# Designing a nanobody against a cyclic nucleotide-binding domain protein

The target is a cyclic nucleotide-binding domain protein from Rhabditomorpha, or possibly one domain of it.

Target sequence: MDPINDARFYESLIKPPRQRTQDDIRNIFDQLRLLDMFSNLYSGPLKAICANARYERHSGHHLLYREGQVATCWYILLSGSVLIENNICLPYGCFGKRNGMSCRRTQDCVLLQESEMIVVEQIIFYRRDNPVRVTLNDAIQDHI

Starting nanobody, numbered sequentially rather than by an antibody scheme: EVQLVESGGGLVQAGGSLRLSCVASGITIRSHVMAWYRQPPGNERDWVATIANRITVYADSVKGRFTVSRDNAKNTLYLQMNSLEPEDTATYYCWDTNSKIWGQGTLVTVSS

The predicted pose of the binder on its target:
């Protein structure tokens, strides 16, 4: 898997999602669509990720989340390495997916080294008269 | 206790310069994604700049005039503001994206 080394990708990704222009979203999209994990994903779901996901960077040995915490997001590893479920996640793997019907983390997640990641939070849309949850992120996690 | 404390604000004439500091205590910000925001009087808080490692990005309104830097030895984030305009008048806030902590803010007033 070829590393992402495009400065435009990172410059666009580290902007707050609400500050991203359409060019920023395209810069992120053009790189993410080349990753194996997205090779069979339709453009719409991938563009939603590019518009809303956050960038995070943490030092090694950081405890990213604990068992029992509510799982509000999942992750795509851009650099570094992560220990989860006695396995090591490497770039450009994903982790932190929901397990079945539980909304809580089933294990601690620890960074083995300084790591960069994309954080995909659950997007909730409400209708005025009846809450309707958009399950796009759940479908994306199941697909990949 | 984890805190971000901004300083360096004040009154300055248009065309002038100021350097703001944001000193972190209780956490180490070296690897963090840090940002500057500002809130003009009577307006919403606006994004100014973000620094992640060696990459910095700026709002269009401040590009070429403002520079973000970080001194890891002092655990401090800086905002160098040059060619200040009255429209830059605002309370400036330091934001740590990792810790989700705001500083208290420092007021910058640019007179014509």
């Amino acid at each position: 898997m070829d590393p992402i080394n495009d400065a435009r990708f990172y410059e666009s990704l580290i902007k707050p999602p609400r500050q991203r222009t359409q060019d920023d979203i395209r810069n992120i999209f053009d790189q993410l669509r080349l990753l194996d994990m997205f090779s069979n994903l339709y453009s719409g779901p991938l563009k939603a990720i590019c518009a809303n996901a956050r960038y995070e960077r943490h030092s090694g040995h950081h405890l990213l989340y604990r068992e029992g915490q509510v799982a509000t997001c999942w992750y795509i590893l851009l650099s570094g390495s992560v220990l989860i479920e006695n396995n090591i996640c490497l770039p450009y793997g994903c982790f932190g997916k929901r397990n079945g019907m539980s909304c809580r983390r089933t294990q601690d997640c620890v960074l083995l080294q300084e790591s960069e990641m994309i954080v995909v939070e659950q997007i909730i849309f409400y209708r005025r008269d009846n809450p309707v949850r958009v399950t796009l992120n759940d479908a994306i996690q199941d697909h990949i | 206790e984890v805190q971000l404390v901004e300083s360096g604000g004040g009154l300055v004439q248009a065309g002038g310069s100021l350097r703001l500091s944001c000193v972190a205590s209780g956490i180490t910000i070296r690897s963090h994604v840090m940002a500057w925001y500002r809130q003009p009087p009577g307006n919403e808080r606006d994004w100014v700049a973000t620094i992640a490692n060696r990459i910095t990005v700026y709002a269009d309104s401040v590009k070429g005039r403002f520079t973000v830097s970080r001194d890891n030895a002092k655990n401090t984030l800086y905002l160098q503001m040059n060619s200040l305009e009255p429209e830059d008048t605002a309370t400036y806030y330091c934001w740590d994206t990792n810790s989700k902590i705001w500083g208290q803010g420092t007021l910058v007033t640019v007179s014509s």

All structures and binding changes here are computed predictions, not measurements.

## Round 1

Q: What does the swap N53D, in the binder's CDR2, do?

A: The modelled interaction gets stronger. Asn53 rests against target Arg57, and Asp53 keeps that contact while adding a salt bridge. The likely benefit is a complementary charge with almost no change in shape. This variant becomes the parent sequence.

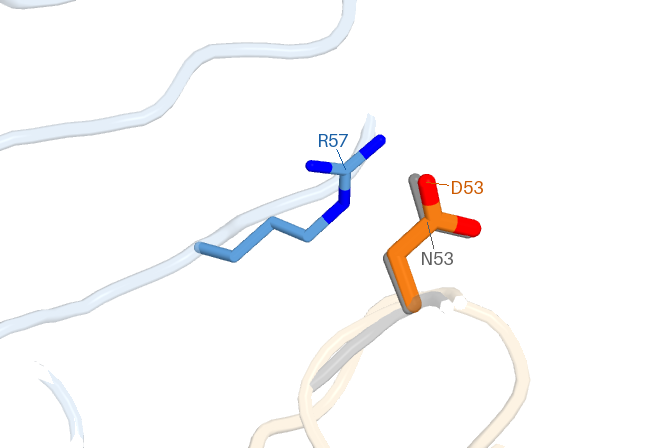
N53D beside target Arg57, with the old side chain gray, the new one orange and the target blue. The close-ups each come from a single predicted structure, whose polar contacts are dashed; only those that persist from model to model count as bonds in the text.

## Round 2

Q: How does V33W in CDR1 affect the interface?

A: It makes the modelled interaction much weaker. Val33 lies against target Tyr55, whereas the tryptophan variant has no reliable predicted placement. The indole ring may be too large for the space.

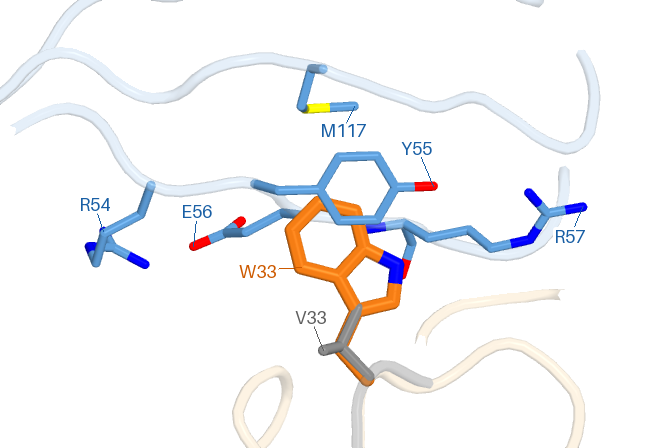
V33W overlaid on the earlier pose, near target Tyr55, Glu56 and Arg57.

## Round 3

Q: What follows from D53N and R54N in CDR2, with T97L in CDR3?

A: A far weaker modelled interaction results, with no dependable complex. D53N removes the charge that pairs with target Arg57, while binder Arg54 and Thr97 have no steady contacts to lose. The starting design docks with Asn53, so one or both of the other swaps probably contribute, though the contacts do not show how.

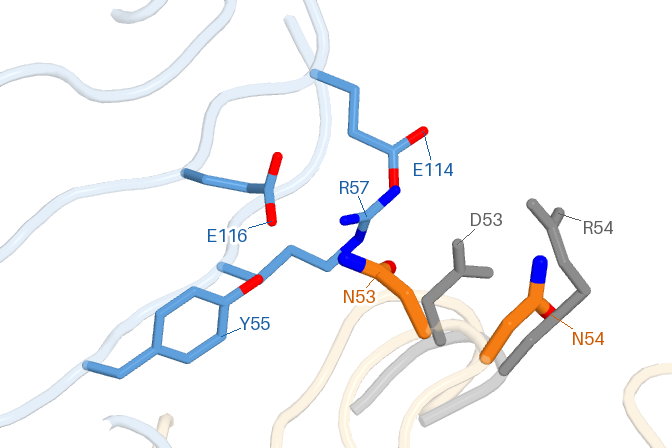
D53N and R54N overlaid on the earlier pose, near target Tyr55, Arg57, Glu114 and Glu116.

## Round 4

Q: How do A52G, D53N and N98D fare together?

A: The modelled interaction weakens sharply. In the parent sequence, Ala52 touches target Ile14, Asp53 pairs with target Arg57, and Asn98 in CDR3 hydrogen-bonds to the target's Arg57 backbone and His58. The variant cannot be placed reliably, and this round cannot separate the three effects.

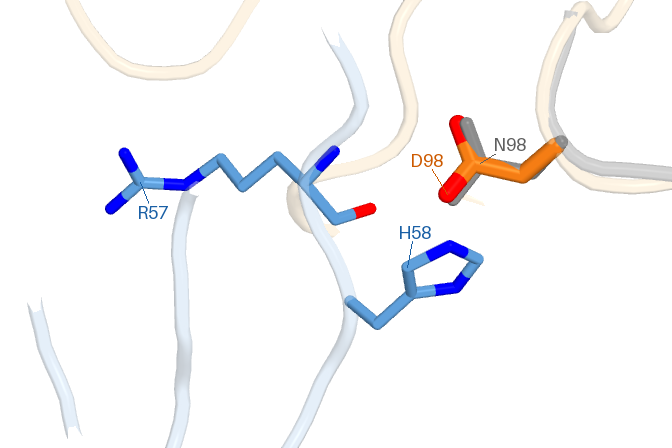
N98D overlaid on the earlier pose, beside target Arg57 and His58.

## Round 5

Q: What about A52M, D53W and N98Y at the same positions?

A: These leave the modelled interaction much weaker, with no clear docking arrangement. Three compact side chains next to target Ile14, Arg57 and His58 all grow, and the salt-bridging charge disappears. Crowding is plausible, but no single swap can be blamed.

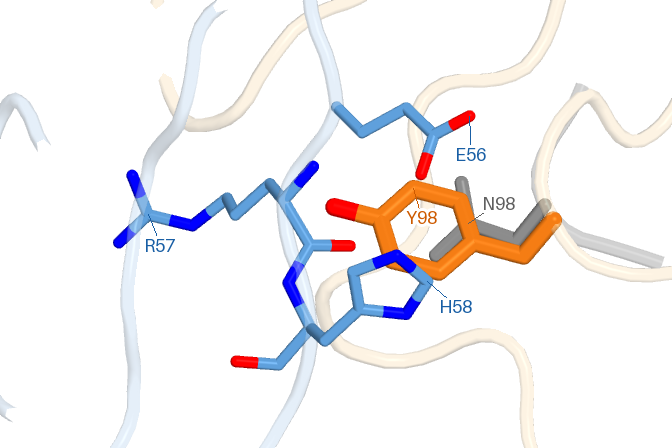
N98Y overlaid on the earlier pose, near target Glu56, Arg57 and His58.

## Round 6

Q: What does N98D do alone?

A: It greatly weakens the modelled interaction, and the binder's placement becomes uncertain. Asparagine's amide can donate a hydrogen bond, which aspartate's carboxylate cannot. The link to the backbone of target Arg57 may depend on that ability.

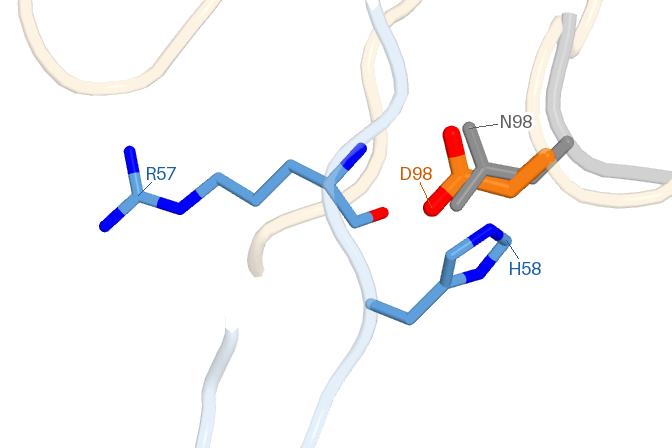
N98D beside target Arg57 and His58.

## Round 7

Q: How does the design respond to I55Q in CDR2?

A: Its modelled interaction becomes far weaker. Binder Ile55 lies against Tyr10, Glu11 and Ile14 on a target helix, but glutamine yields no convincing complex. A polar amide probably suits this largely nonpolar patch less well than a branched hydrocarbon.

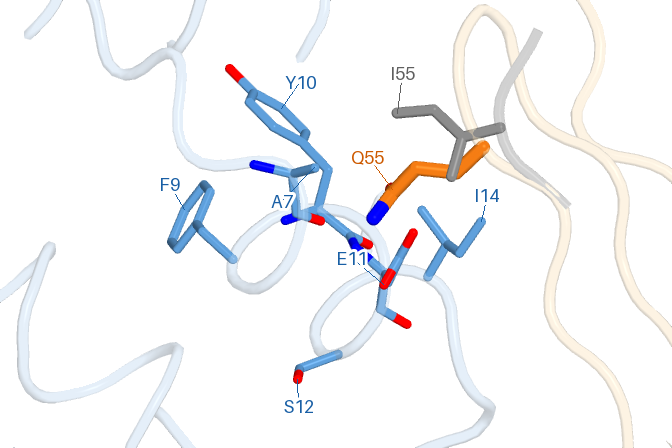
I55Q overlaid on the earlier pose, near target Tyr10, Glu11 and Ile14.

## Round 8

Q: What happens with V33M in CDR1?

A: The modelled interaction gets much weaker, and no trustworthy arrangement emerges. Methionine is hydrophobic like valine but longer and unbranched, suggesting that the contact with target Tyr55 depends on shape.

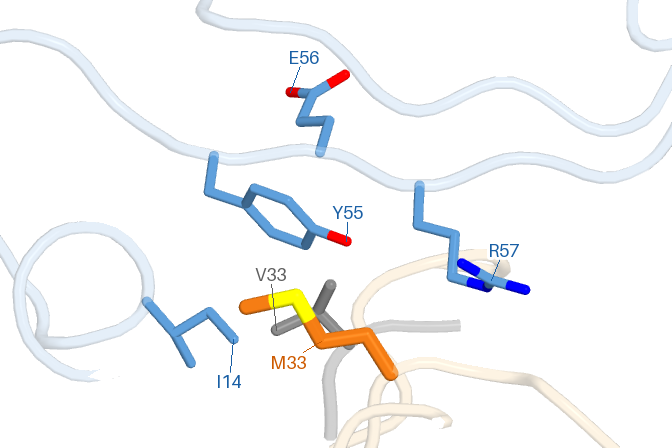
V33M among target Ile14, Tyr55, Glu56 and Arg57.

## Round 9

Q: What is the effect of D53K in CDR2?

A: It weakens the modelled interaction severely, leaving the complex unresolved. Lysine puts a positive charge where aspartate pairs with target Arg57, probably turning attraction into repulsion.

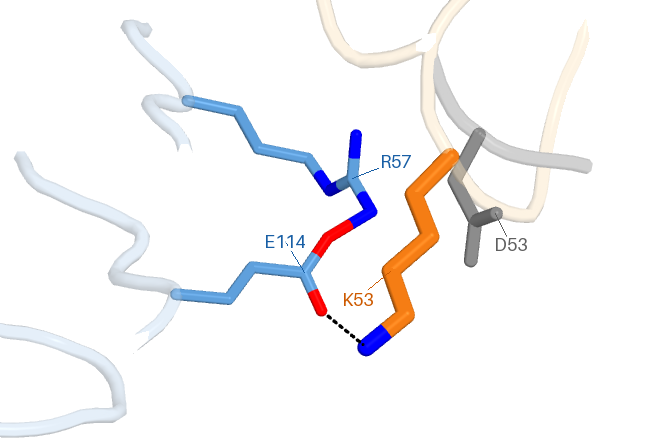
D53K near target Arg57 and Glu114.

## Round 10

Q: How does V33Y in CDR1 fare?

A: The modelled interaction is far weaker. Tyrosine could in principle stack on target Tyr55, valine's partner, but no reliable complex is predicted. All three larger replacements so far point to limited room here.

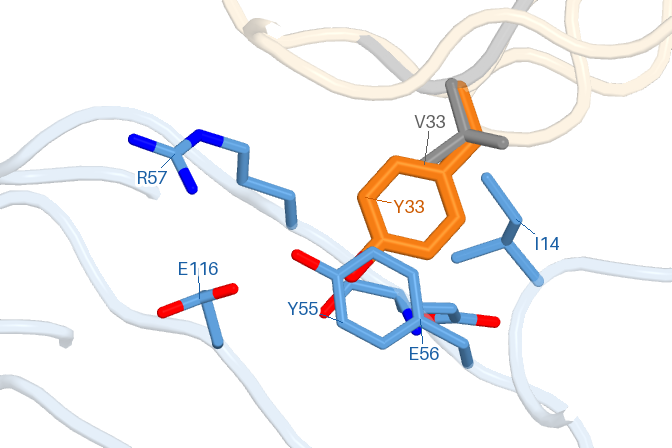
V33Y overlaid on the earlier pose, near target Ile14, Tyr55 and Arg57.

## Round 11

Q: What does D53E in CDR2 change?

A: It makes the modelled interaction much weaker and the docking uncertain. Glutamate keeps the negative charge but reaches one carbon farther, so the fit beside target Arg57 appears to depend on length too.

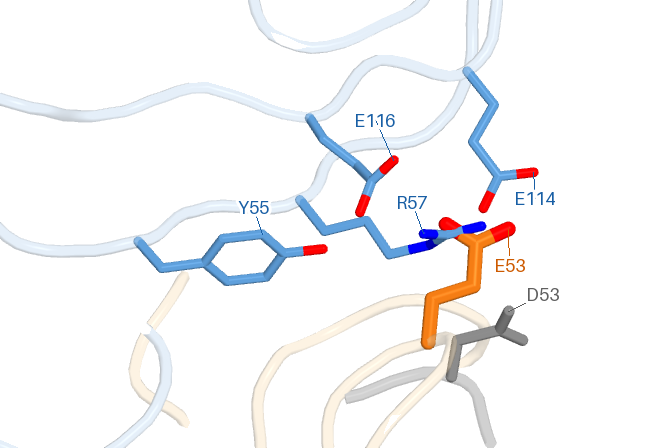
D53E overlaid on the earlier pose, near target Tyr55, Arg57, Glu114 and Glu116.

## Round 12

Q: What follows from N98T in CDR3?

A: The modelled interaction weakens greatly, with no settled placement. Threonine is polar but shorter and branches near the backbone, so it may miss asparagine's hydrogen bonds to target Arg57 and His58.

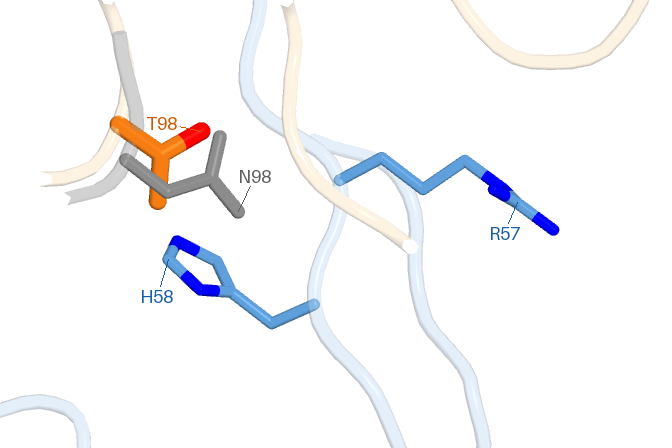
N98T beside target Arg57 and His58.

## Round 13

Q: How does A52R in CDR2 affect the interface?

A: The modelled interaction becomes much stronger. Ala52 touches only target Ile14. Arg52 keeps that contact and reaches three more target residues, resting against Tyr10, hydrogen-bonding to Tyr55 and forming a salt bridge with Glu116. Its long hydrocarbon stem and charged tip seem to suit this mixed surface, despite the positive target Arg57 nearby.

Elsewhere, binder Ser31 gains a backbone hydrogen bond to target Arg57, which binder Val33 now touches too. Binder Asp53 keeps its salt bridge to that arginine but no longer packs against it. Binder Arg30 loses a salt bridge to target Glu114, and binder Ile55 loses contact with target Tyr10. A52R joins N53D in the parent sequence.

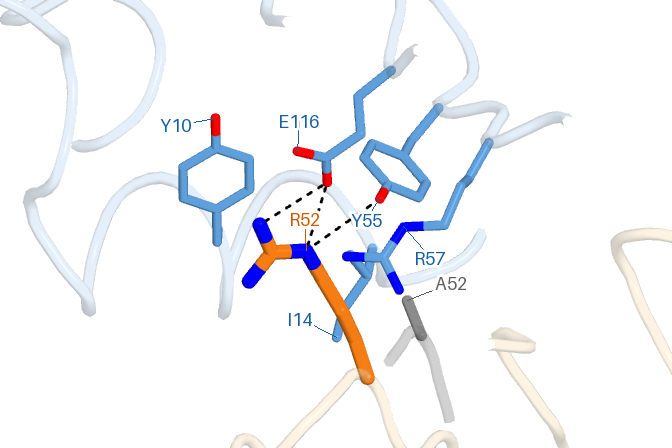
A52R among target Tyr10, Ile14, Tyr55, Arg57 and Glu116.

## Round 14

Q: What do R52A, D53N and R54N do together in CDR2?

A: They make the modelled interaction far weaker. Ala52 touches target Ile14 and Tyr55, and Asn53 touches target Arg57, but both salt bridges and Arg52's hydrogen bond are gone. Those losses probably outweigh binder Ile55's renewed contact with target Tyr10 and Ile14. Binder position 54 has no steady contact either way.

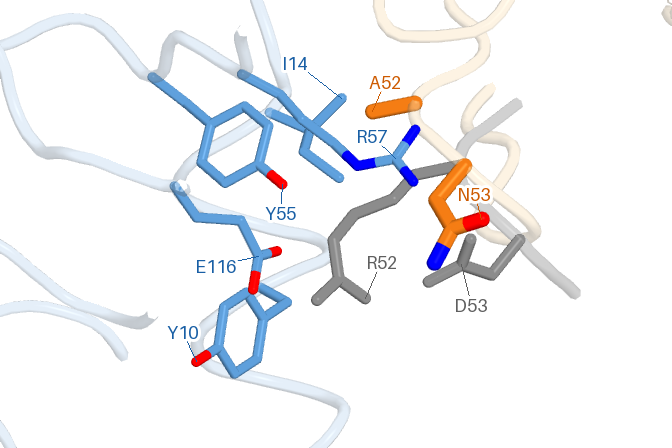
R52A and D53N among target Tyr10, Ile14, Tyr55, Arg57 and Glu116.

## Round 15

Q: What happens with I29V and R30S in CDR1, plus S99N in CDR3?

A: A stronger modelled interaction results. None of these positions steadily touches the target before or after, so the effect is probably indirect. Binder Lys100 gains a salt bridge to target Glu56 and binder Asn98 settles against target Arg57, while binder Ser31 loses a hydrogen bond to target Glu114. No single swap can be credited, and all three enter the parent sequence.

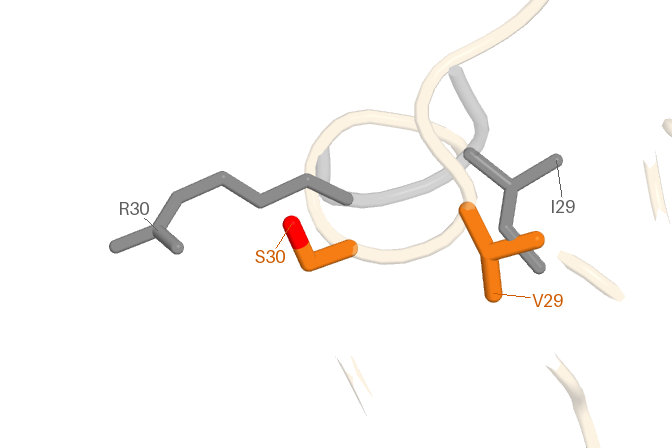
I29V and R30S, with no target residue close enough to draw.

## Round 16

Q: How does this parent sequence respond to D53W?

A: Its modelled interaction gets much weaker, and the binder can no longer be placed with confidence. Tryptophan cannot replace the salt bridge to target Arg57, and its bulk may crowd the site.

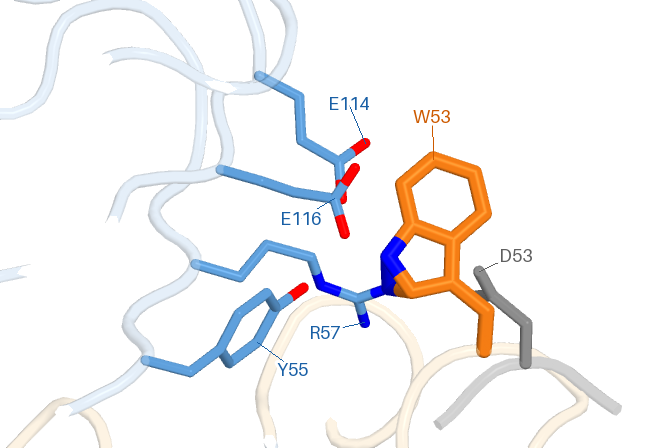
D53W near target Tyr55, Arg57, Glu114 and Glu116.

## Round 17

Q: What is the combined effect of V29I, R52A and D53N?

A: The modelled interaction weakens sharply. Binder position 29 stays clear of the target, while Ala52 and Asn53 offer only packing in place of salt bridges to target Glu116 and Arg57. Binder Val33 and Thr50 also lose contact with target Arg57 and Ile14, respectively. The resemblance to round 14 points to the shared CDR2 swaps.

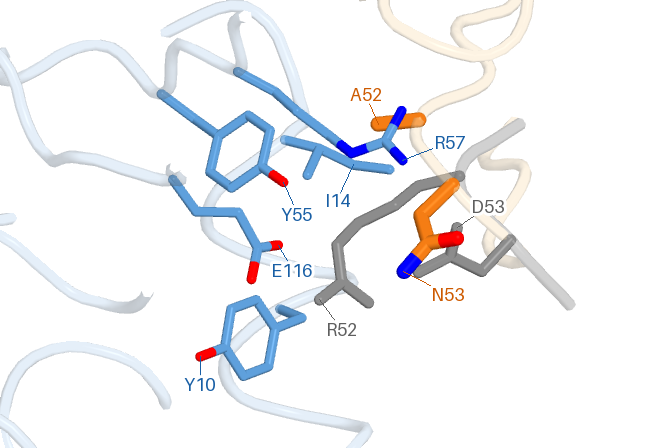
R52A and D53N near target Tyr10, Ile14, Tyr55, Arg57 and Glu116.

## What this target wants from a binder

The best design comes from round 15 and carries I29V, R30S, A52R, N53D and S99N. Its modelled interaction is much stronger than the starting design's.

Final sequence: EVQLVESGGGLVQAGGSLRLSCVASGITVSSHVMAWYRQPPGNERDWVATIRDRITVYADSVKGRFTVSRDNAKNTLYLQMNSLEPEDTATYYCWDTNNKIWGQGTLVTVSS

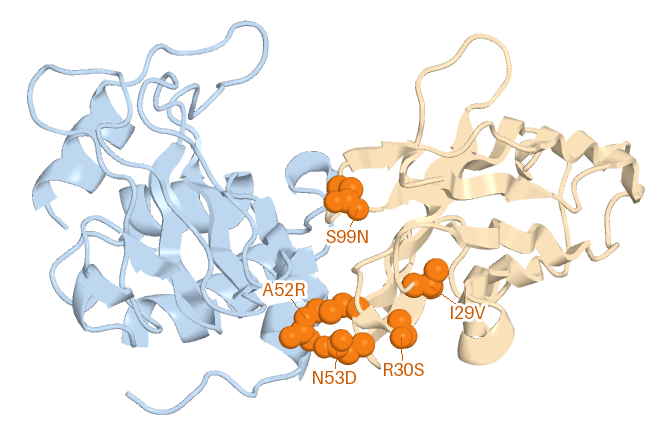
The final complex, with the target pale blue, the binder pale orange and side chains that differ from the start as orange spheres.

The predictions favor adjacent, opposite charges in CDR2: arginine at 52, spanning target Tyr10, Ile14, Tyr55 and Glu116, and a short aspartate at 53, paired with target Arg57. They also favor compact valine at binder position 33 against target Tyr55, hydrophobic isoleucine at 55 beside the target helix, and neutral asparagine at 98 near target Arg57. Binder Trp47, Thr50 and Val57 add packing and Lys100 adds a salt bridge, though no round varies them.

The predictions argue against larger side chains at binder position 33, glutamine at 55, aspartate or threonine at 98, a return to alanine at 52, and a neutral, positive or longer residue at 53.